The target is TsaE, a tRNA threonylcarbamoyladenosine biosynthesis protein from Planctomycetia.

Target sequence: MATVLELADESDTERLGQRLAAELPAGRVVALIGPLGAGKTRLVQAVCRALGVAEDVTSPTFVLVNEYRSGRMPVFHFDAYRLRDDDEFLELGPEEYFAAGGLTFIEWGDRVQRCLPPGVVTIQIEPLEGDGRRVTINGV

Starting minibinder sequence: QRRRDSRRDRRRRRRRRLERRLRLIAKRLLRLLSEDGDDDGRDEREEEKEELERAYFRLLRRRFRQ

The two are predicted to dock like this:
Amino acid sequence: MATVLELADESDTERLGQRLAAELPAGRVVALIGPLGAGKTRLVQAVCRALGVAEDVTSPTFVLVNEYRSGRMPVFHFDAYRLRDDDEFLELGPEEYFAAGGLTFIEWGDRVQRCLPPGVVTIQIEPLEGDGRRVTINGV
Amino acid sequence: QRRRDSRRDRRRRRRRRLERRLRLIAKRLLRLLSEDGDDDGRDEREEEKEELERAYFRLLRRRFRQ
Repeated sequence: MATVLELADESDTERLGQRLAAELPAGRVVALIGPLGAGKTRLVQAVCRALGVAEDVTSPTFVLVNEYRSGRMPVFHFDAYRLRDDDEFLELGPEEYFAAGGLTFIEWGDRVQRCLPPGVVTIQIEPLEGDGRRVTINGV
Repeated sequence: QRRRDSRRDRRRRRRRRLERRLRLIAKRLLRLLSEDGDDDGRDEREEEKEELERAYFRLLRRRFRQ
């Protein structure tokens, strides 16, 4: 069953992040789907702020994965944009992160969909006119 | 006994994760070097190379600290 939300601005993104931080249990994997500039990293930042993460949260496009461990649970943040294929993702050992008792966010997660565990949450972010976004959440 | 999962075990896991990332970044740098040519993406490839080099050395420093 899908949940569809419209976010008018960054305040709404922050509130969604607070909601996700409260509702997602440890161990959950979230695939973020949407074009460049859609707000995938901003949503991860919002969740991390709600969890009390002190580190700077930036897209791990070139470092492939970041670990944020200062909040009330660890957050693992992948970016699959520049991965060549599923094998490169698997070389990172993603199941170790999935099992580590935190939340895992995968930007461009549709690129590695076949590698994701059952029960993955998908969040599709579609830009609208202006600063608006339509967000579709499946698996919550 | 199992509740006392050692800091040594956690450090080993973190070290392995760092090593996997280092291997992949090195692979990408090697690919960029082998793709020399006259194309419209030259500036983007140079920027990517610089970012990957920065990421590589940052991760390398973390590995030696652990």

Every effect described here rests on a computed assessment of a predicted interface, so neither the structures nor the outcomes are measurements.

## Design 1: A55Y

The binder's Ala55 sits in its second helix, with no assignable partners because the starting sequence cannot be placed reliably on TsaE. Is A55Y good or bad for binding?

Bad, according to the prediction. The variant's placement is also uncertain, so contacts cannot explain the loss. The parent sequence, meaning the best design so far, stays unchanged.

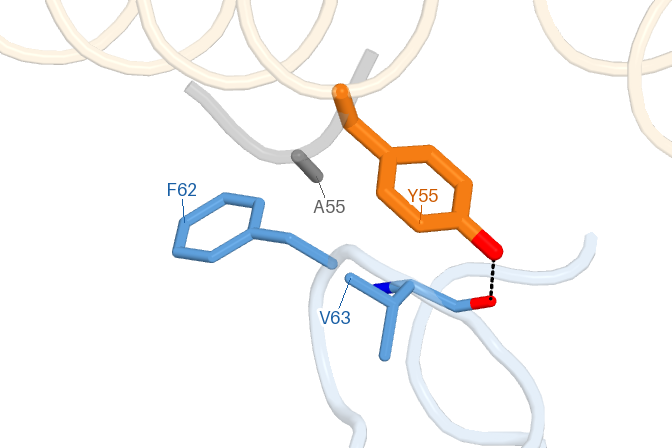
A55Y near target Phe62 and Val63, with the old side chain in gray, the new one in orange and target residues in blue. Here and below, any dashes link polar atoms that lie close in one sampled model; the text follows the consensus of the predictions, so the two can differ.

## Design 2: R20K

Arg20 lies in the binder's first helix, its partners unknown. Does R20K do anything to binding at all?

Not really: it is predicted to be neutral. Lysine keeps the positive charge, the binder still finds no definite position, and the substitution is set aside.

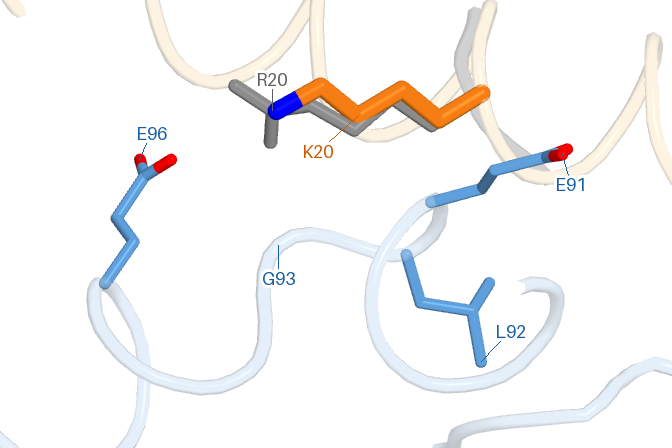
R20K with target Glu91, Leu92 and Glu96.

## Design 3: R21V and L24K

In the binder's first helix, R21V removes a charge and L24K adds one. Neither original residue has established contacts. Is this variant worse at binding than the parent sequence?

Yes, it is predicted to be worse. Without a dependable model of the complex, the loss cannot be traced to either substitution.

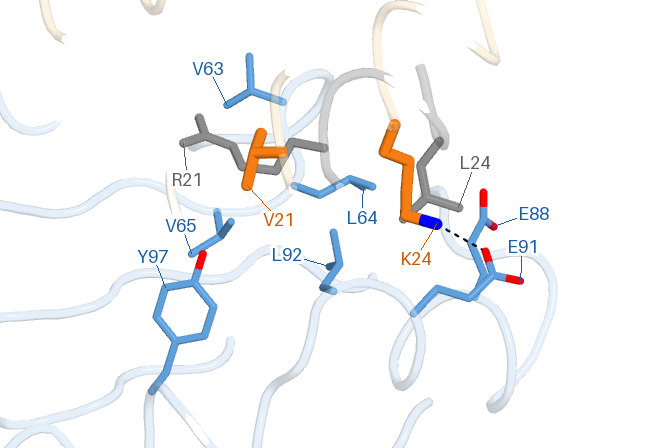
R21V and L24K near target Val63, Leu64, Val65, Glu88 and Leu92.

## Design 4: L24E and R58H

The binder's Leu24 and Arg58 lie in its first and second helices respectively, with no known partners. With L24E and R58H, would it hold the target more firmly?

No, less firmly, the prediction says. Both substitutions make the binder less positive, but its position remains too uncertain to tell whether charge matters.

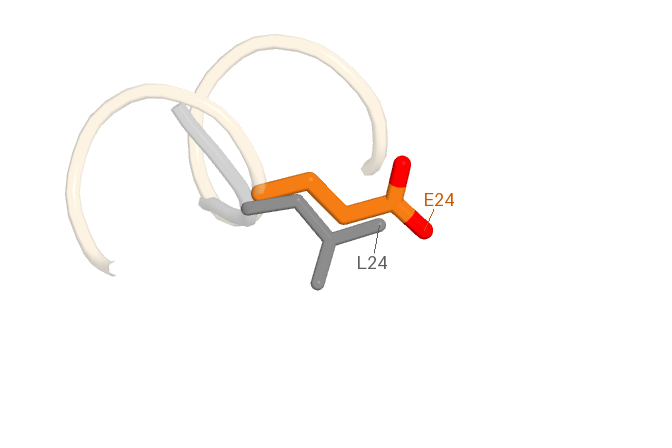
L24E, with the old binder laid onto the new pose and no target residue close enough to draw.

## Design 5: R17Y and L24M

R17Y trades a charge for an aromatic ring, while L24M trades a branched hydrophobic side chain for a flexible one. Both fall in the binder's still unplaced first helix. How does this variant bind compared with the parent sequence?

It is expected to bind more weakly. No trustworthy interface emerges to suggest why.

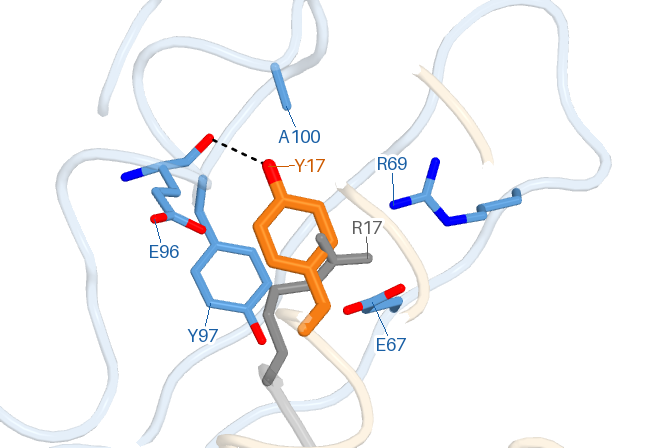
R17Y with target Glu67, Arg69, Glu96 and Tyr97.

## Design 6: R20S

R20S replaces the binder's long, charged Arg20, whose contacts are unresolved, with a small polar residue. Would that hurt how it sticks to the target?

Yes, it is predicted to hurt. Since lysine is tolerated here, length or positive charge may matter, though there is no reliable structure to check that against.

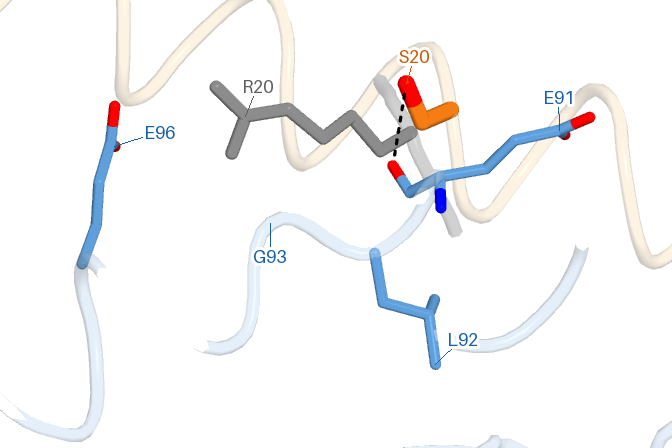
R20S near target Glu91, Leu92 and Glu96.

## Design 7: R17H and K27Y

Arg17 and Lys27 are positive residues in the binder's first helix, without defined partners. Are R17H and K27Y together good or bad for binding?

Neither, as computed. The complex remains unsettled, and the two effects could be small or could cancel. Neither substitution is kept.

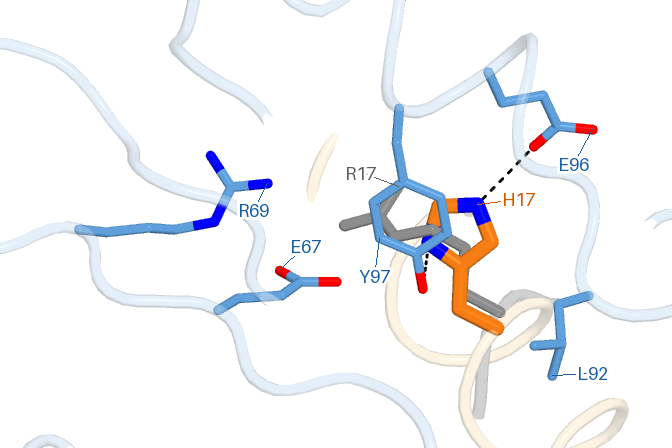
R17H beside target Glu67, Arg69, Glu96 and Tyr97.

## Design 8: R23A and E51Q

R23A removes a positive charge from the binder's first helix, and E51Q removes a negative one from its second. What the old residues touch is unknown. Does the pair do anything to binding?

Not really: predicted binding is about the same, and the placement stays doubtful. The starting design remains the parent sequence.

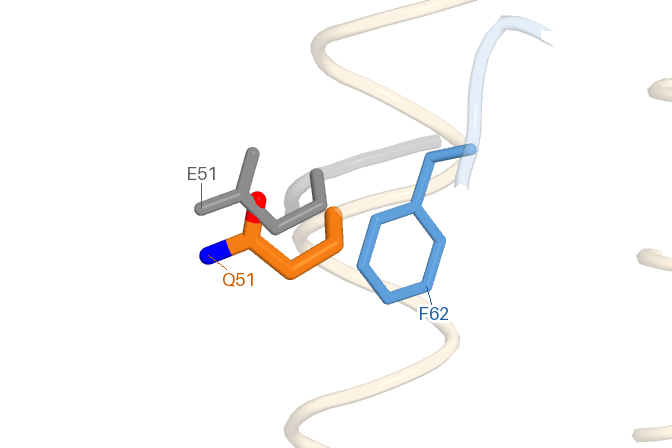
E51Q next to target Phe62.

## Design 9: R28I and E51M

R28I in the binder's first helix and E51M in its second replace charged residues, neither with assignable contacts, with hydrophobic ones. Is this variant worse at binding than the parent sequence?

No, it is predicted to be far better, and the binder now takes a well-defined position. Its Ile28 rests against target Leu64 and Arg82, while its Met51 meets target Phe62.

Covering exposed leucine and phenylalanine with nonpolar side chains plausibly costs less than burying charges there. The neutral design containing E51Q hints that losing that charge is not enough, but neither substitution can take sole credit. Both are carried forward.

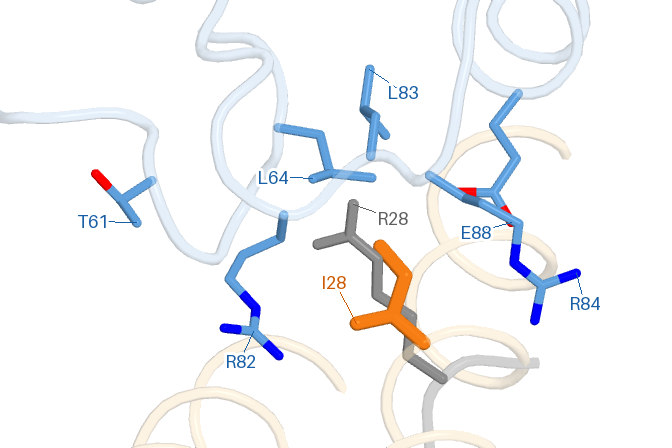
R28I among target Thr61, Leu64, Arg82 and Leu83.

## Design 10: I28T and R31Q

The binder's Ile28 touches target Leu64 and Arg82. A turn along the helix, its Arg31 forms a salt bridge with target Glu88, hydrogen-bonds to the Arg82 backbone and lies against the similarly charged Arg84. Would I28T and R31Q give a firmer hold?

No, the predicted hold is far weaker, and the binder loses its defined position. Threonine offers less hydrophobic surface and glutamine cannot form a salt bridge, so either or both could be responsible.

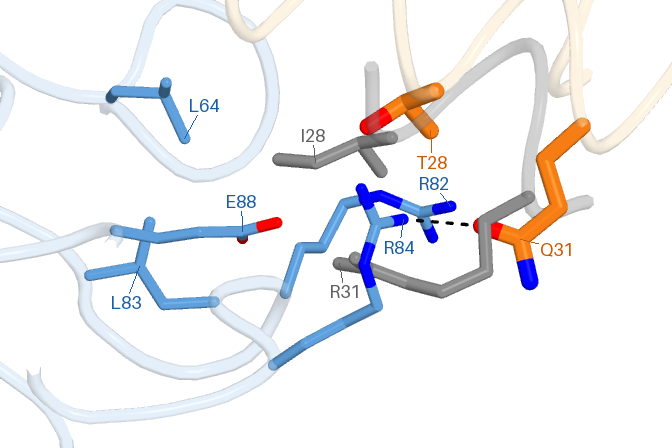
I28T and R31Q with target Leu64, Arg82, Arg84 and Glu88.

## Design 11: R14M

Arg14, in the binder's first helix, makes no consistent contact with TsaE. How does the R14M variant bind compared with the parent sequence?

About equally well, in the prediction. Met14 only grazes target Glu67 and Arg69, and binder Arg31 stops packing against target Arg84. Position 14 seems too peripheral to matter much here, and the parent sequence stands.

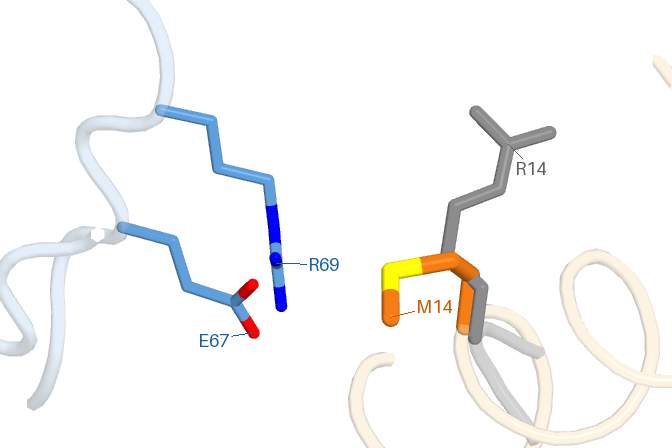
R14M near target Glu67 and Arg69.

## Design 12: L52F

Leu52, in the binder's second helix, leans on target Phe62. Would L52F hurt how the binder sticks?

No, it is predicted to help. Phe52 keeps the contact with Phe62 and also reaches target Thr61 and Arg82. The larger, flat ring probably fills this space more fully, and it suits both aromatic and arginine neighbors. L52F joins the parent sequence.

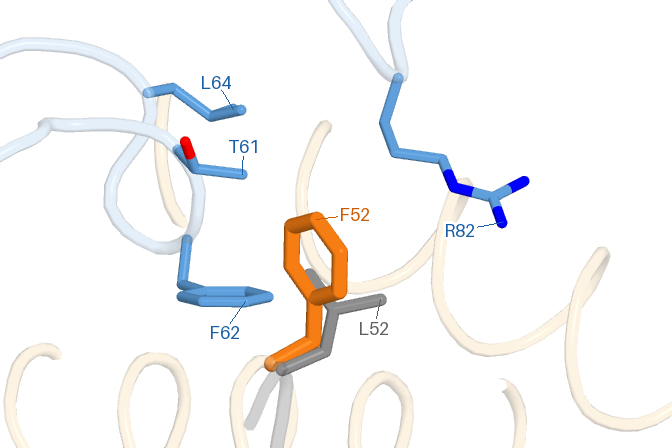
L52F with target Thr61, Phe62, Leu64 and Arg82.

## Design 13: R2E

Arg2 sits in a loop at the binder's N-terminus, with no lasting target contact. Is R2E good or bad for binding?

Neither, by the prediction. Glu2 finds no steady partner either, which likely explains why even a charge reversal matters so little. It is not kept.

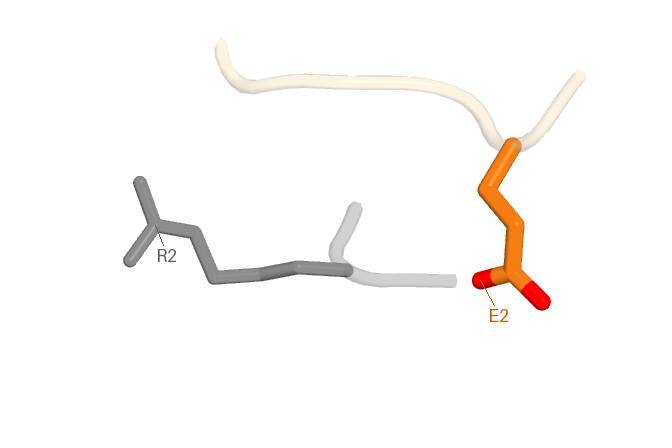
R2E, with the old binder overlaid on the new pose and no target residue near enough to show.

## Design 14: R17P

The binder's Arg17 forms salt bridges with target Glu67 and Glu96 and lies against Glu96 and Tyr97, close to the positive Arg69. Does R17P do anything to binding?

Yes, it weakens predicted binding. Pro17 merely brushes Tyr97, the salt bridges disappear, and binder Ile25 loses touch with target Val63. Proline also lacks the backbone hydrogen that a helix uses for bonding, so it may disturb the first helix.

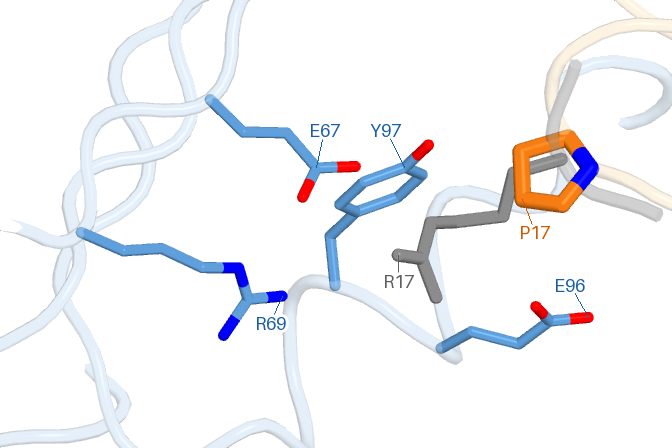
R17P beside target Glu67, Arg69, Glu96 and Tyr97.

## Design 15: R20K and R31D

The binder's Arg20 touches target Leu92 and pairs with Glu96. Its Arg31 engages target Glu88, Arg84 and the Arg82 backbone. Is the variant with R20K and R31D worse at binding than the parent sequence?

Yes, far worse, as modelled. Lys20 contacts target Glu91 and Leu92 but drops the salt bridge, and binder Arg17 no longer packs against Glu96. Asp31 pairs with Arg84 while giving up Glu88 and the backbone hydrogen bond.

A new salt bridge apparently cannot repay those losses. R31D is a reasonable suspect, but the earlier neutral result for R20K comes from a parent sequence without a defined interface, so it does not clear lysine.

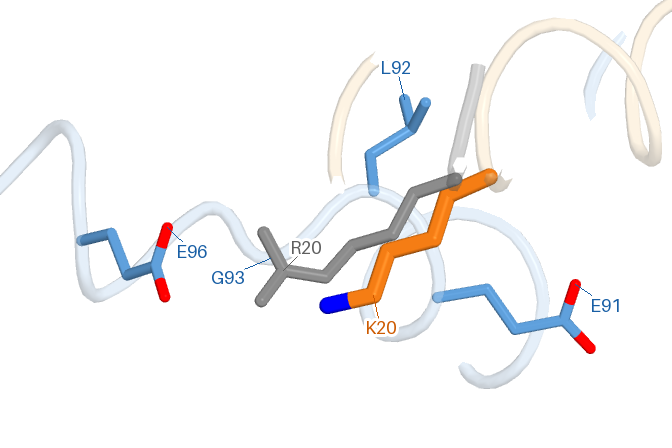
R20K alongside target Glu91, Leu92, Gly93 and Glu96.

## Design 16: R14M and R21Q

The binder's Arg14 has no regular partner, while its Arg21 hydrogen-bonds to the backbone of target Val63 and Val65 and rests on Val65. With R14M and R21Q, would the binder hold on more firmly?

Yes, a firmer hold is predicted. Gln21 preserves the same contacts, and Met14 just skims target Glu67. Elsewhere, binder Arg16 gains a salt bridge to target Glu96, binder Leu59 reaches target Val63, and binder Leu24 exchanges target Leu83 for Glu91.

Glutamine may satisfy the backbone with less bulk and no charge to bury, letting the helices settle. R14M alone is neutral in an earlier parent sequence, which points toward R21Q without proving it. Both are carried forward.

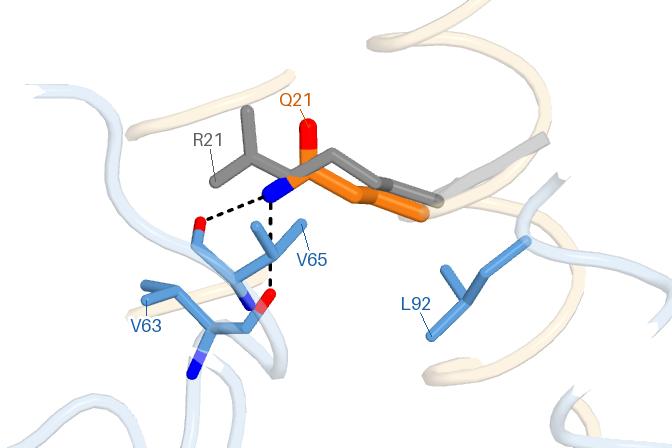
R21Q with target Val63, Val65 and Leu92.

## Design 17: R13K and L24R

In the binder's first helix, Arg13 lies against target Glu96, and Leu24 nestles among target Leu64, Glu88, Glu91 and Leu92. How does a variant with R13K and L24R bind compared with the parent sequence?

Far more weakly, the prediction says. Arg24 forms salt bridges with Glu88 and Glu91, and binder Arg31 regains its packing against target Arg84. However, Lys13 hardly reaches Glu96, and binder Ile28 loses target Arg82.

Placing a charge against the target's leucines may cost more than the salt bridges return, although R13K could share the blame.

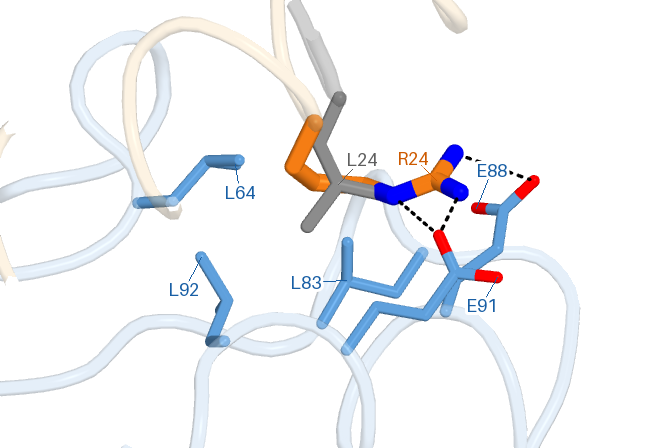
L24R among target Leu64, Glu88, Glu91 and Leu92.

## Design 18: L24F and E35K

The binder's Leu24 occupies that same patch of leucines and glutamates, while its loop residue Glu35 has no stable target contact. Would L24F and E35K hurt how it sticks?

Yes, they are predicted to hurt a great deal. Lys35 finds no steady partner, while Phe24 keeps leucine's neighbors and adds target Leu83. Binder Met14 gains contact with target Arg69, and binder Arg20 hydrogen-bonds to the target's Leu92 backbone.

Against those gains, binder Ile25 loses target Leu64, and target Arg82 loses both its packing with Ile28 and its backbone hydrogen bond from Arg31. The ring may wedge this part of the helix away, though an effect of E35K cannot be excluded.

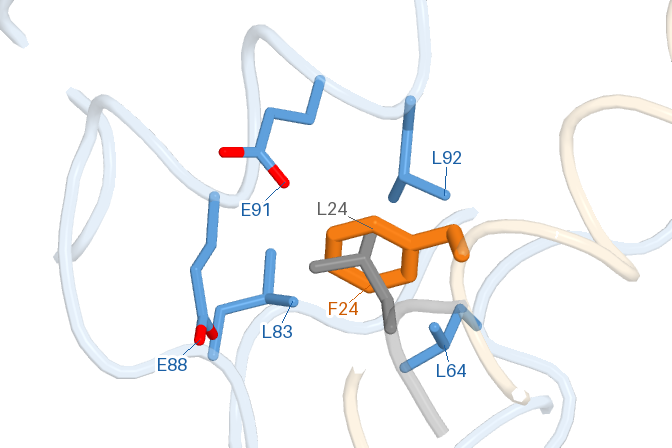
L24F with target Leu64, Leu83, Glu88, Glu91 and Leu92.

## Design 19: Q1D and L24I

Gln1, at the binder's tip, has no persistent partner, and its Leu24 contacts target Leu64, Glu88, Glu91 and Leu92. Are Q1D and L24I good or bad for binding?

Neither, as computed. Asp1 stays unengaged, Ile24 touches the same residues as leucine, and binder Arg31 picks up packing against target Arg84. Matching leucine's size and hydrophobicity seems sufficient here. The parent sequence is retained.

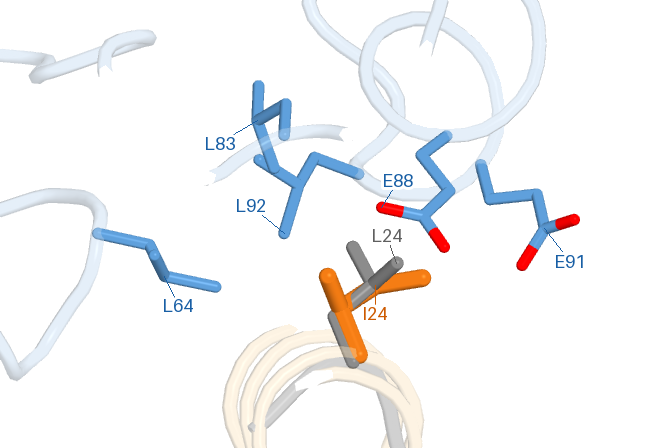
L24I near target Leu64, Glu88, Glu91 and Leu92.

## What TsaE wants from a binder

The best design overall is design 16, which carries R14M, R21Q, R28I, E51M and L52F. It is predicted to bind far better than the starting sequence, with a confidently modelled interface.

Final sequence: QRRRDSRRDRRRRMRRRLERQLRLIAKILLRLLSEDGDDDGRDEREEEKEMFERAYFRLLRRRFRQ

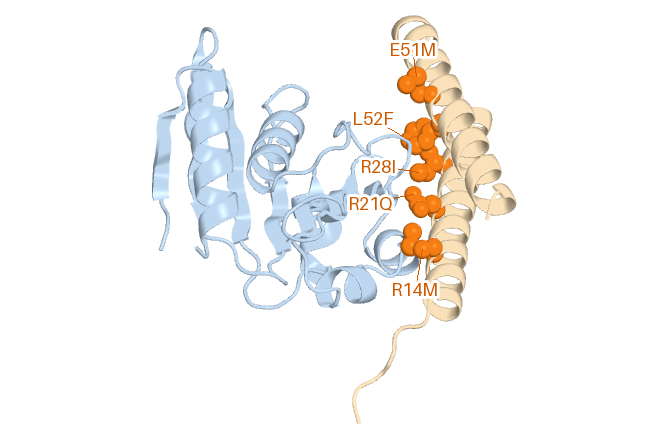
The whole final complex, with the target in pale blue, the binder in pale orange and side chains that differ from the start as orange spheres.

The predictions favor hydrophobic cover for target Phe62, Val63 and Leu64. The binder's first helix brings Leu24, Ile25 and Ile28 to Leu64, while its second sets Met51, Phe52 and Ala55 against Phe62, and Leu59 against Val63. Size appears to matter locally: an aromatic ring helps at binder position 52, whereas position 24 does best with leucine or isoleucine.

They also favor hydrogen bonds to the target's backbone, from binder Gln21 to Val63 and Val65 and from binder Arg31 to Arg82. Complementary charges surround this core. Binder Arg16, Arg17 and Arg20 pair with target Glu96, with Arg17 also reaching Glu67. Binder Lys27, Arg31 and Glu48 pair with target Glu91, Glu88 and Arg82 respectively.

The predictions argue against proline at binder position 17 and, on the less direct evidence of paired substitutions, against charge or aromatic bulk at 24, a polar residue at 28, or replacing Arg31. New contacts appear to be a poor trade when they cost the binder its packing and backbone hydrogen bond at target Arg82.